# An antibody Fv against the RsbU N-terminal domain

## The starting interface

The starting design was an antibody Fv of 227 residues, set against a mostly helical surface of an Actinomycetes phosphoserine phosphatase RsbU N-terminal domain-containing protein. All structures and changes in binding reported here were computed, not measured.

Target sequence: MSPLERLARDYRMALLSYLPRREEAALNRGYELGRSAVIEQVGLLELARVHHDVFLAVLEETQADDVLPVAAAASEFLMEVLATFDMTQRSLHESRPAARGPRPGGGVTASRSRAEHAGRTRARRD

Starting design: VH: QVQLVQSGAEVKKPGASVKVSCKAFGYDFTSYPIHWVRQAPGQGLEWVGWIKPNTGRTRYAQKFQGRVTMTRDTSISTAYMELSRLRSDDTAVYYCARLPIVLGNARESWGQGTMVTVSS VL: DIQMTQSPSSVSASVGDRVTIACQASQYIELLVNWYQQRPGKAPQLLIYAARDLSSGVPSRFSGSGSGTDFTLTINSLQPEDFATYYCQQIFEYPRTFGGGTKLEIK

Predicted structure:
């Protein structure tokens, strides 16, 4: 099974597990999927296509009265995945050696905290 | 009240086809998939497939692919399952059902079942 | 296809007993299992959705638990009306396969 096929299977499982009760454990698996996509070198567009295909398949089984709450829950799930993808991607870029190296005797370089992108989502768990 | 009413019992010979109907009452027929599930005498439940009434899209278990056709007529809120090239091991009660797959709720409903007997 | 293996195939118990029925999936499916009750001569009825959520109108003596591949239906304080066959069903992928069933017989 290719990394993309595995991600698609895992994405569907996590999303389907999240939808009935919107529980933190399933949402946290969405968090892990974002990180895993970066590690497995799955691109952002490939990840978006996975969500697209899974979401459309879910809607095929969704009654009309449930479309809005399902779409809202799926959107929350996607945002968790994307936040962790972005955080992990930024963390990898910050840890790589610069192409030209650091400046000798240099001035202060501001660094950006990667924790800012994940904090809001975790604070809303309750 | 939501109700699914199925056509009556059928007796068929091997090699024939059968078409079971499932008429929906008390809800918007186009808003829910209709699942088909069968149960051979004294045996367990077996998922056959589903149809989405608004689009006519279907999914079938691989075991039935090529022998089953699910259709619907939205003007009379009725789903159909046709099974061809019948064999004795197709003898079963065939149920249609609304099943809550995505969100859990109390909107599950089953038809009364249709006995299909395949014998020479 | 995902296989769902139920055990035991039948169980005899007395009114008031606690009964446990197991279901094992051939693949990891998290909480994606339903439980059904089927009384003799009747269509199945949903008891439990997504491993542990009771369907509307189901008595609180029924509960579901488990995650991953191993799932359990528990009946606390068995009643005469609980005489039935119980089925699990995975709801992760197509085909939506059922377990082989567990027939509960009242002594």
């Amino acid at each position: 099974m290719s990394p993309l096929e595995r991600l698609a299977r895992d994405y569907r499982m996590a999303l389907l597990s999240y939808l009935p009760r919107r529980e933190e454990a399933a949402l946290n698996r969405g968090y892990e999927l974002g990180r895993s996509a970066v590690i497995e070198q799955v691109g952002l567009l490939e990840l978006a296509r996975v969500h697209h295909d899974v979401f459309l398949a879910v809607l095929e089984e969704t009654q009309a009265d449930d479309v809005l709450p399902v779409a809202a829950a799926a959107s929350e799930f996607l945002m968790e995945v994307l936040a962790t993808f972005d955080m992990t991607q930024r963390s990898l870029h910050e840890s790589r050696p610069a192409a030209r190296g650091p400046r000798p005797g240099g001035g202060v370089t501001a660094s950006r905290s990667r924790a800012e992108h994940a904090g809001r989502t975790r604070a809303r768990r309750d | 009240q939501v109700q699914l009413v199925q056509s009556g019992a059928e007796v068929k010979k091997p090699g024939a086809s059968v078409k079971v109907s499932c008429k929906a009452f008390g809800y918007d027929f186009t808003s829910y998939p209709i699942h088909w599930v069968r149960q051979a005498p004294g045996q367990g439940l077996e998922w056959v497939g589903w149809i989405k009434p608004n689009t006519g899209r279907t999914r079938y278990a691989q075991k039935f692919q090529g022998r089953v056709t699910m259709t619907r007529d939205t003007s009379i809120s009725t789903a159909y399952m046709e099974l061809s090239r019948l064999r004795s091991d197709d003898t079963a009660v065939y149920y249609c059902a609304r099943l809550p797959i995505v969100l859990g709720n109390a909107r599950e409903s089953w038809g009364q079942g249709t006995m299909v007997t395949v014998s020479s | 296809d995902i296989q769902m293996t139920q055990s035991p195939s039948s169980v005899s118990a007395s009114v008031g007993d606690r009964v446990t029925i197991a279901c094992q999936a051939s693949q990891y499916i998290e909480l994606l299992v339903n439980w059904y009750q089927q009384r003799p001569g009747k269509a199945p009825q949903l008891l439990i959705y997504a491993a542990r959520d009771l369907s509307s109108g189901v008595p609180s003596r029924f509960s579901g638990s488990g995650s991953g591949t191993d799932f359990t239906l528990t009946i606390n304080s068995l009643q005469p009306e609980d005489f039935a066959t119980y089925y699990c069903q995975q709801i992760f992928e197509y085909p939506r396969t059922f377990g082989g069933g567990t027939k509960l017989e009242i002594k």

Antibody residues are marked heavy or light and numbered sequentially along each chain, without an antibody numbering scheme.

The light chain lay across target M13, L16 and P20 and the nearby arginines R9, R12, R21 and R29. The heavy chain faced an acidic stretch around target E60 and E61, and its CDR-H3 reached the hydrophobic target residues L19, V58 and V70. Each mutant was made from and compared with the best design so far, called the reference.

## The light-chain loops and the flank of CDR-H3

Light E30D shortened a CDR-L1 glutamate that rested against target M13, hydrogen-bonded to S17 and formed a salt bridge with R29. The mutant was predicted to bind tighter than the starting design and became the reference. Aspartate made the same contacts, so these did not explain the gain, although a shorter side chain may lose less freedom on binding.

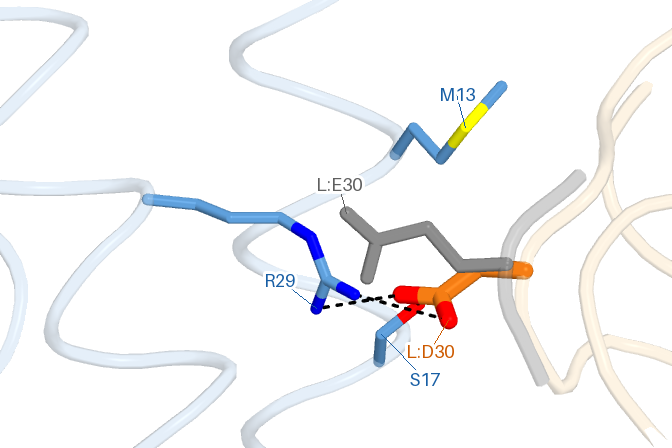
Light E30D is shown with target M13, S17 and R29, with the old side chain gray, the new one orange and target residues blue. Here and below, any dashes link polar atoms that lie close in one sampled model; the text counts only contacts that most of the models share.

Light F92L replaced a CDR-L3 ring that lay against target R9, R12 and M13. Relative to the reference, the edit was predicted to be neutral, and it was not kept. Leucine retained the packing with target M13, and its backbone hydrogen-bonded to R12, suggesting that a smaller hydrophobic residue sufficed.

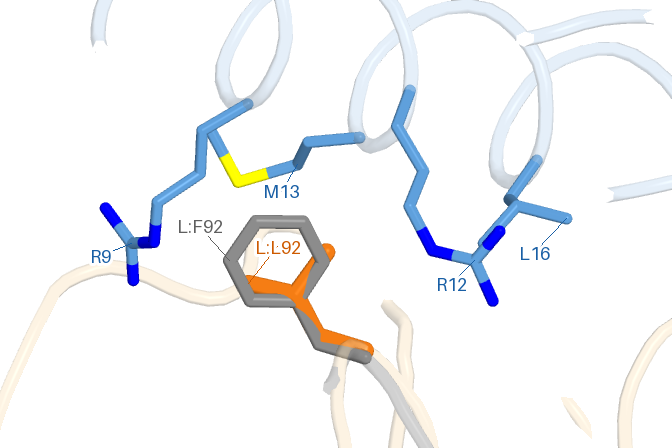
Light F92L is shown with target R9, R12, M13 and L16.

Light L31D put an acid in place of a CDR-L1 leucine that only grazed target S17 and R21. Versus the reference, it bound better in the prediction and was carried forward. Aspartate formed a hydrogen bond to target S17 and a salt bridge with R21. Matching these polar partners probably outweighed the loss of packing between heavy V102 and target L16.

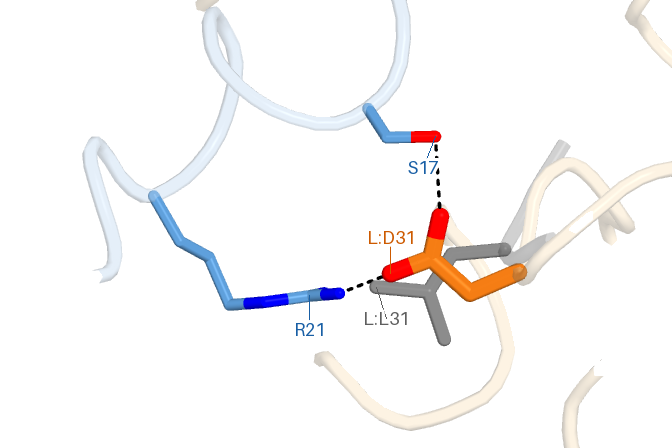
Light L31D is shown with target S17 and R21.

Heavy A106Y enlarged a CDR-H3 alanine that had no consistent contact with the target. The mutant and the reference were predicted to bind alike, so alanine stayed. Tyrosine found no lasting partner either, which likely left its extra surface unused.

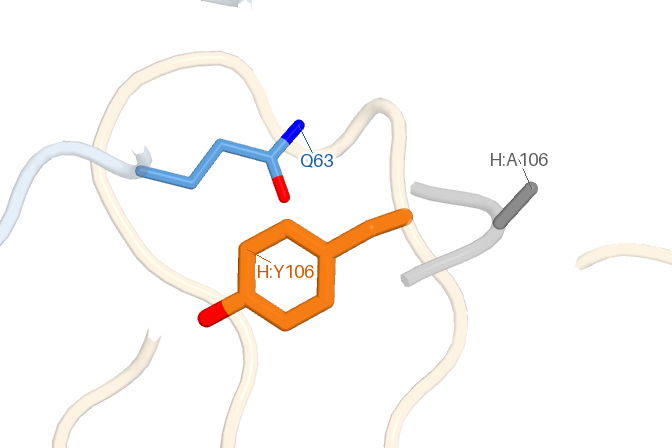
Heavy A106Y is shown with target Q63.

Light I29S/A50Q changed a CDR-L1 isoleucine that brushed target M13 and a CDR-L2 alanine whose backbone hydrogen-bonded to target R21. The pair was predicted to be strongly detrimental relative to the reference and was discarded. The mutant could not be placed reliably on the target, leaving no contacts to interpret. Serine may have removed support for CDR-L1, or glutamine may have crowded the target loop, but neither edit was tested alone.

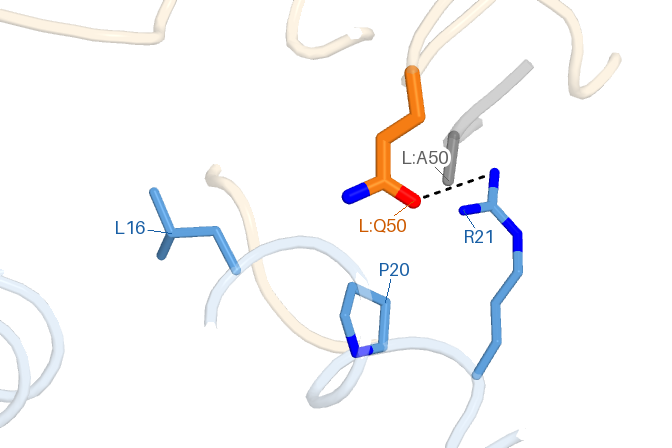
Light A50Q is shown with target L16, P20 and R21.

Light F92L was tried again, now alongside light D31, with the phenylalanine still touching target R9, R12 and M13. Versus the reference, it was computed to bind equally well and was not adopted. Leucine packed against target R12 and M13, with a backbone hydrogen bond to R12. Elsewhere, heavy N105 and A106 gained backbone hydrogen bonds to target D66 and heavy A106 met target Q63, while heavy L103 left target D66 and V70. These shifts may have offset one another.

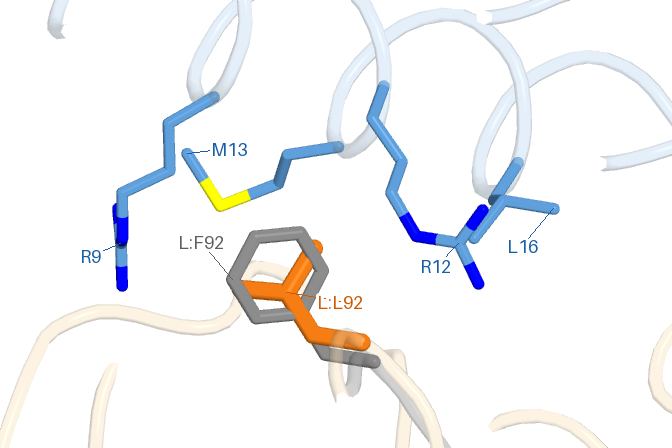
Light F92L is shown in this background with target R9, R12, M13 and L16.

## Around target E60 and E61

Heavy R57L removed the charge from a CDR-H2 arginine that packed against target E60 and formed a salt bridge with it. Predicted binding was about the same for mutant and reference, and arginine was retained. Leucine kept only the packing, suggesting that the salt bridge contributed little net benefit.

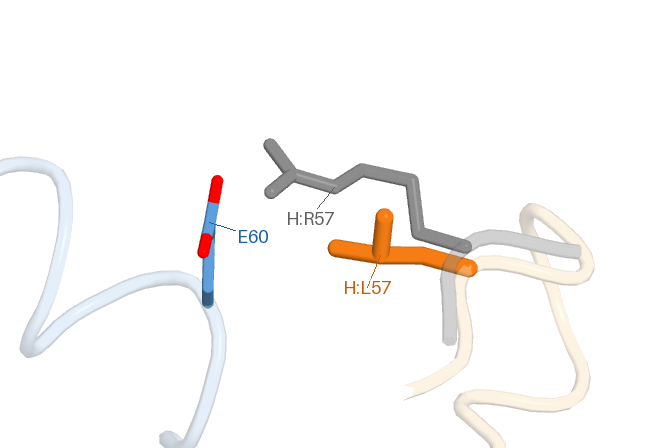
Heavy R57L is shown with target E60.

Light Y94L replaced a CDR-L3 tyrosine that leaned on target E61 and hydrogen-bonded to it. The edit was modelled as neutral for binding, leaving the reference unchanged. Leucine made no persistent target contact. Target E61 had other partners, including light R96, which may have made the tyrosine dispensable.

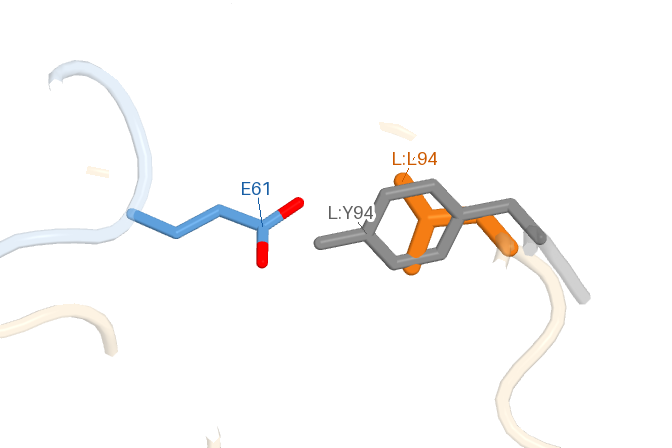
Light Y94L is shown with target E61.

## CDR-H3 and its surroundings

Heavy I101F/light D53S altered a CDR-H3 isoleucine that touched target E61 and a CDR-L2 aspartate that lay against target R21 in a salt bridge. Versus the reference, the mutant was predicted to bind better, and both edits were kept. Phenylalanine spanned target L16, V58 and E61, while serine hydrogen-bonded to target R21. Heavy Y32 also gained a hydrogen bond to target D65, heavy W50 met target E60, and heavy V102 regained target L16. The ring's wider hydrophobic reach was a plausible cause, but the two edits were not separated.

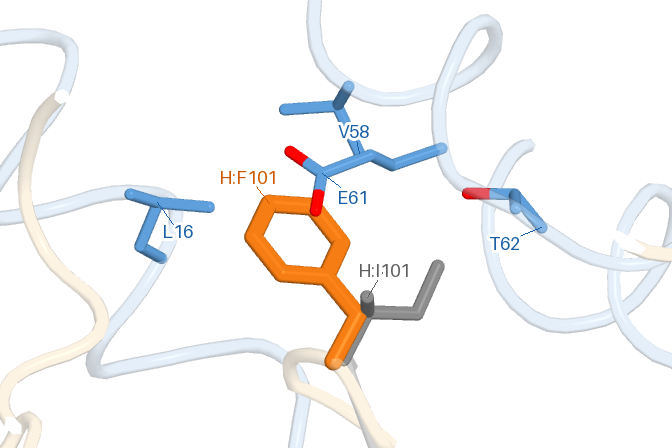
Heavy I101F is shown with target L16, V58, E61 and T62.

Heavy Y32F/L103I changed a CDR-H1 tyrosine that touched target Q63 and hydrogen-bonded to D65, and a CDR-H3 leucine resting on target D66 and V70. The mutant matched the reference in predicted binding and was set aside. Phenylalanine kept target Q63 but lacked the hydroxyl for D65, while isoleucine kept the leucine's partners and added target L19. Either both conservative edits mattered little or their effects cancelled.

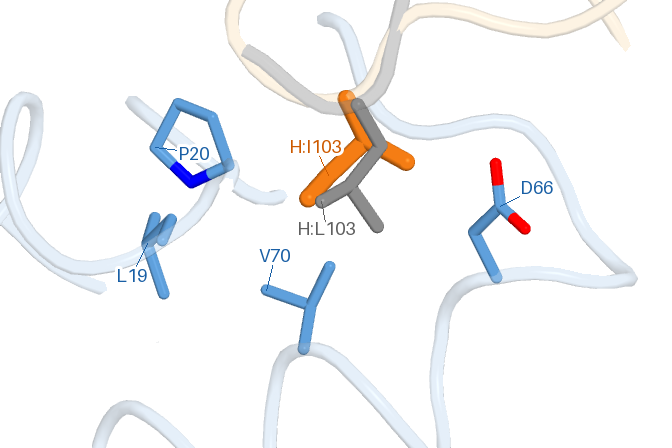
Heavy L103I is shown with target L19, P20, D66 and V70.

Light I91Y introduced a ring at a CDR-L3 position in marginal contact with target L16. Relative to the reference, the expected effect on binding was neutral, and isoleucine remained. Tyrosine only skimmed target R12, L16 and P20. Heavy V102 lost its packing with target L16 and P20, and light E93 lost a salt bridge with target R9. The contacts did not explain why these losses were tolerated.

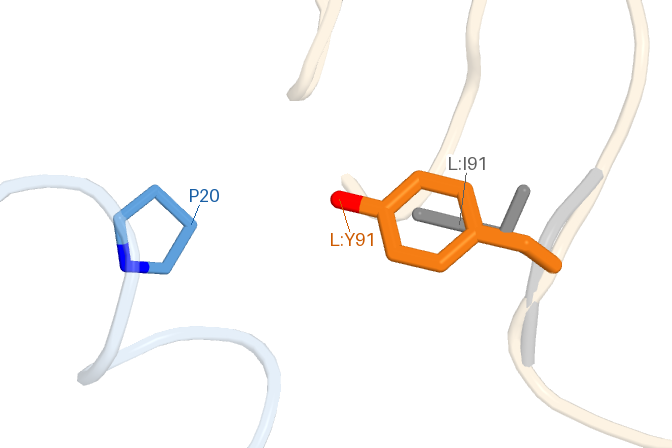
Light I91Y is shown with target P20.

Heavy V102P replaced a CDR-H3 valine that sat against target L16, L19 and P20. Versus the reference, the mutant was computed to bind better, and it took over that role. Proline packed against target L19, V58, T62 and V70. Heavy F101 lost target V58, but heavy H35 gained a hydrogen bond to target E61, heavy K52 one to the target L59 backbone, and heavy R59 a salt bridge with target E60. Proline restricts the backbone and may have held the loop in a shape that seated the heavy chain better.

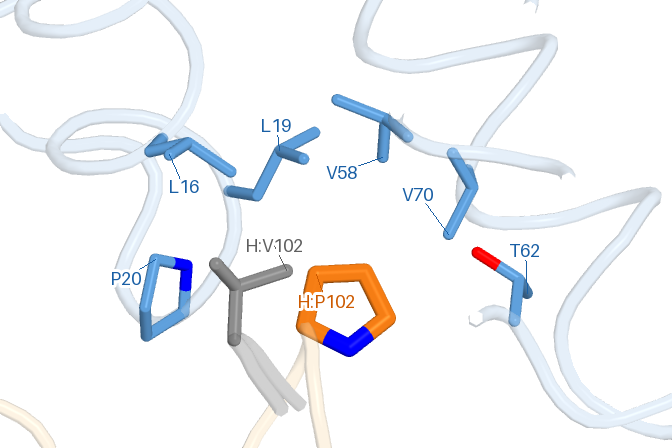
Heavy V102P is shown with target L16, L19, P20, V58, T62 and V70.

## CDR-H2, CDR-L2 and the CDR-H3 tip

Heavy R57K exchanged one positive residue for another at the salt bridge with target E60. The mutant and the reference were predicted to bind equally, so the edit was dropped. Lysine preserved the bridge and packed against the glutamate. Together with the leucine result, this suggested a tolerant position.

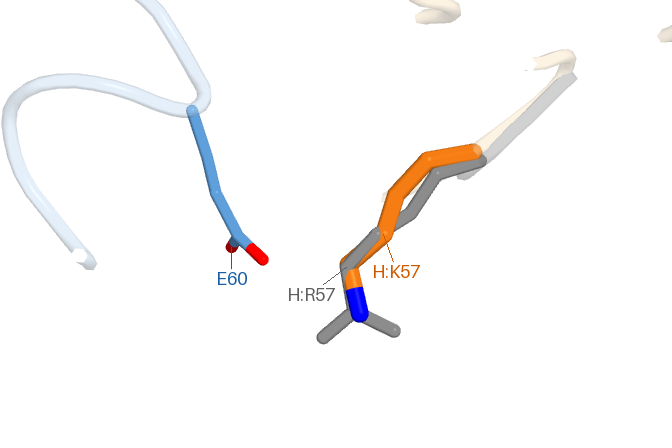
Heavy R57K is shown with target E60.

Heavy W50L/light A50L replaced a CDR-H2 tryptophan lying against target E60 and E61, and the CDR-L2 alanine that touched target P20 and made a backbone hydrogen bond to R21. The pair was predicted to be detrimental relative to the reference and was not kept. Light L50 preserved the alanine's contacts, whereas heavy L50 had no stable partner. Heavy H35 also lost target E61, and heavy K52 lost its bond to the target L59 backbone. These losses pointed to the missing tryptophan, although a cost from enlarging light A50 could not be excluded.

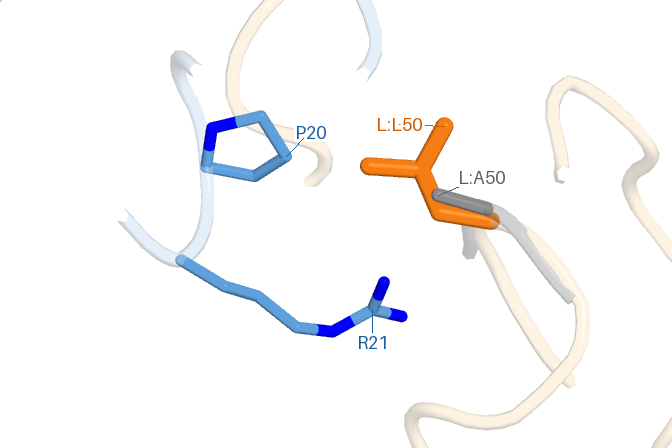
Light A50L is shown with target P20 and R21.

Heavy L103Y enlarged the CDR-H3 leucine that now contacted target L19, D66 and V70. Versus the reference, it bound worse in the prediction, and leucine stayed. Tyrosine kept target L19 and V70 but lost D66. Although heavy F101 gained target T62, heavy Y32 lost its hydrogen bond to target D65 and heavy H35 parted from target E61. The bulkier ring probably shifted the heavy chain away from these polar partners.

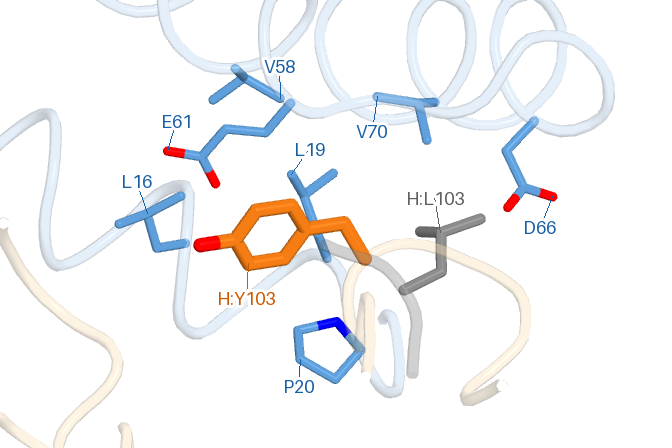
Heavy L103Y is shown with target L16, L19, P20, V58, E61, D66 and V70.

## The whole interface

The best design combined light E30D/L31D/D53S with heavy I101F/V102P. It was predicted to bind far better than the starting design, and its interface was modelled with confidence.

Final design: VH: QVQLVQSGAEVKKPGASVKVSCKAFGYDFTSYPIHWVRQAPGQGLEWVGWIKPNTGRTRYAQKFQGRVTMTRDTSISTAYMELSRLRSDDTAVYYCARLPFPLGNARESWGQGTMVTVSS VL: DIQMTQSPSSVSASVGDRVTIACQASQYIDDLVNWYQQRPGKAPQLLIYAARSLSSGVPSRFSGSGSGTDFTLTINSLQPEDFATYYCQQIFEYPRTFGGGTKLEIK

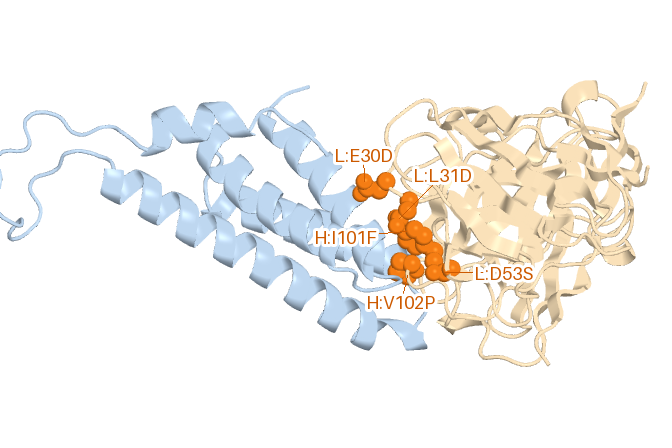
The final complex is shown with the target pale blue, the antibody pale orange and the side chains that differ from the start as orange spheres.

The predictions favored a hydrophobic CDR-H3 over target L16, L19, V58 and V70, with proline at heavy 102 and a branched aliphatic residue at heavy 103. Phenylalanine at heavy 101 was favored jointly with serine at light 53. Short acidic side chains at light 30 and 31 suited target S17, R21 and R29. Around target E60 and E61, the predictions supported preserving the contacts of heavy W50 and H35, though neither was tested alone.

Heavy 57 and light 92 and 94 tolerated the replacements tried, and tyrosine at heavy 106 or light 91 brought no gain. The changes to avoid, by these predictions, were tyrosine at heavy 103 and the two pairs that enlarged light A50 while shrinking light I29 or heavy W50.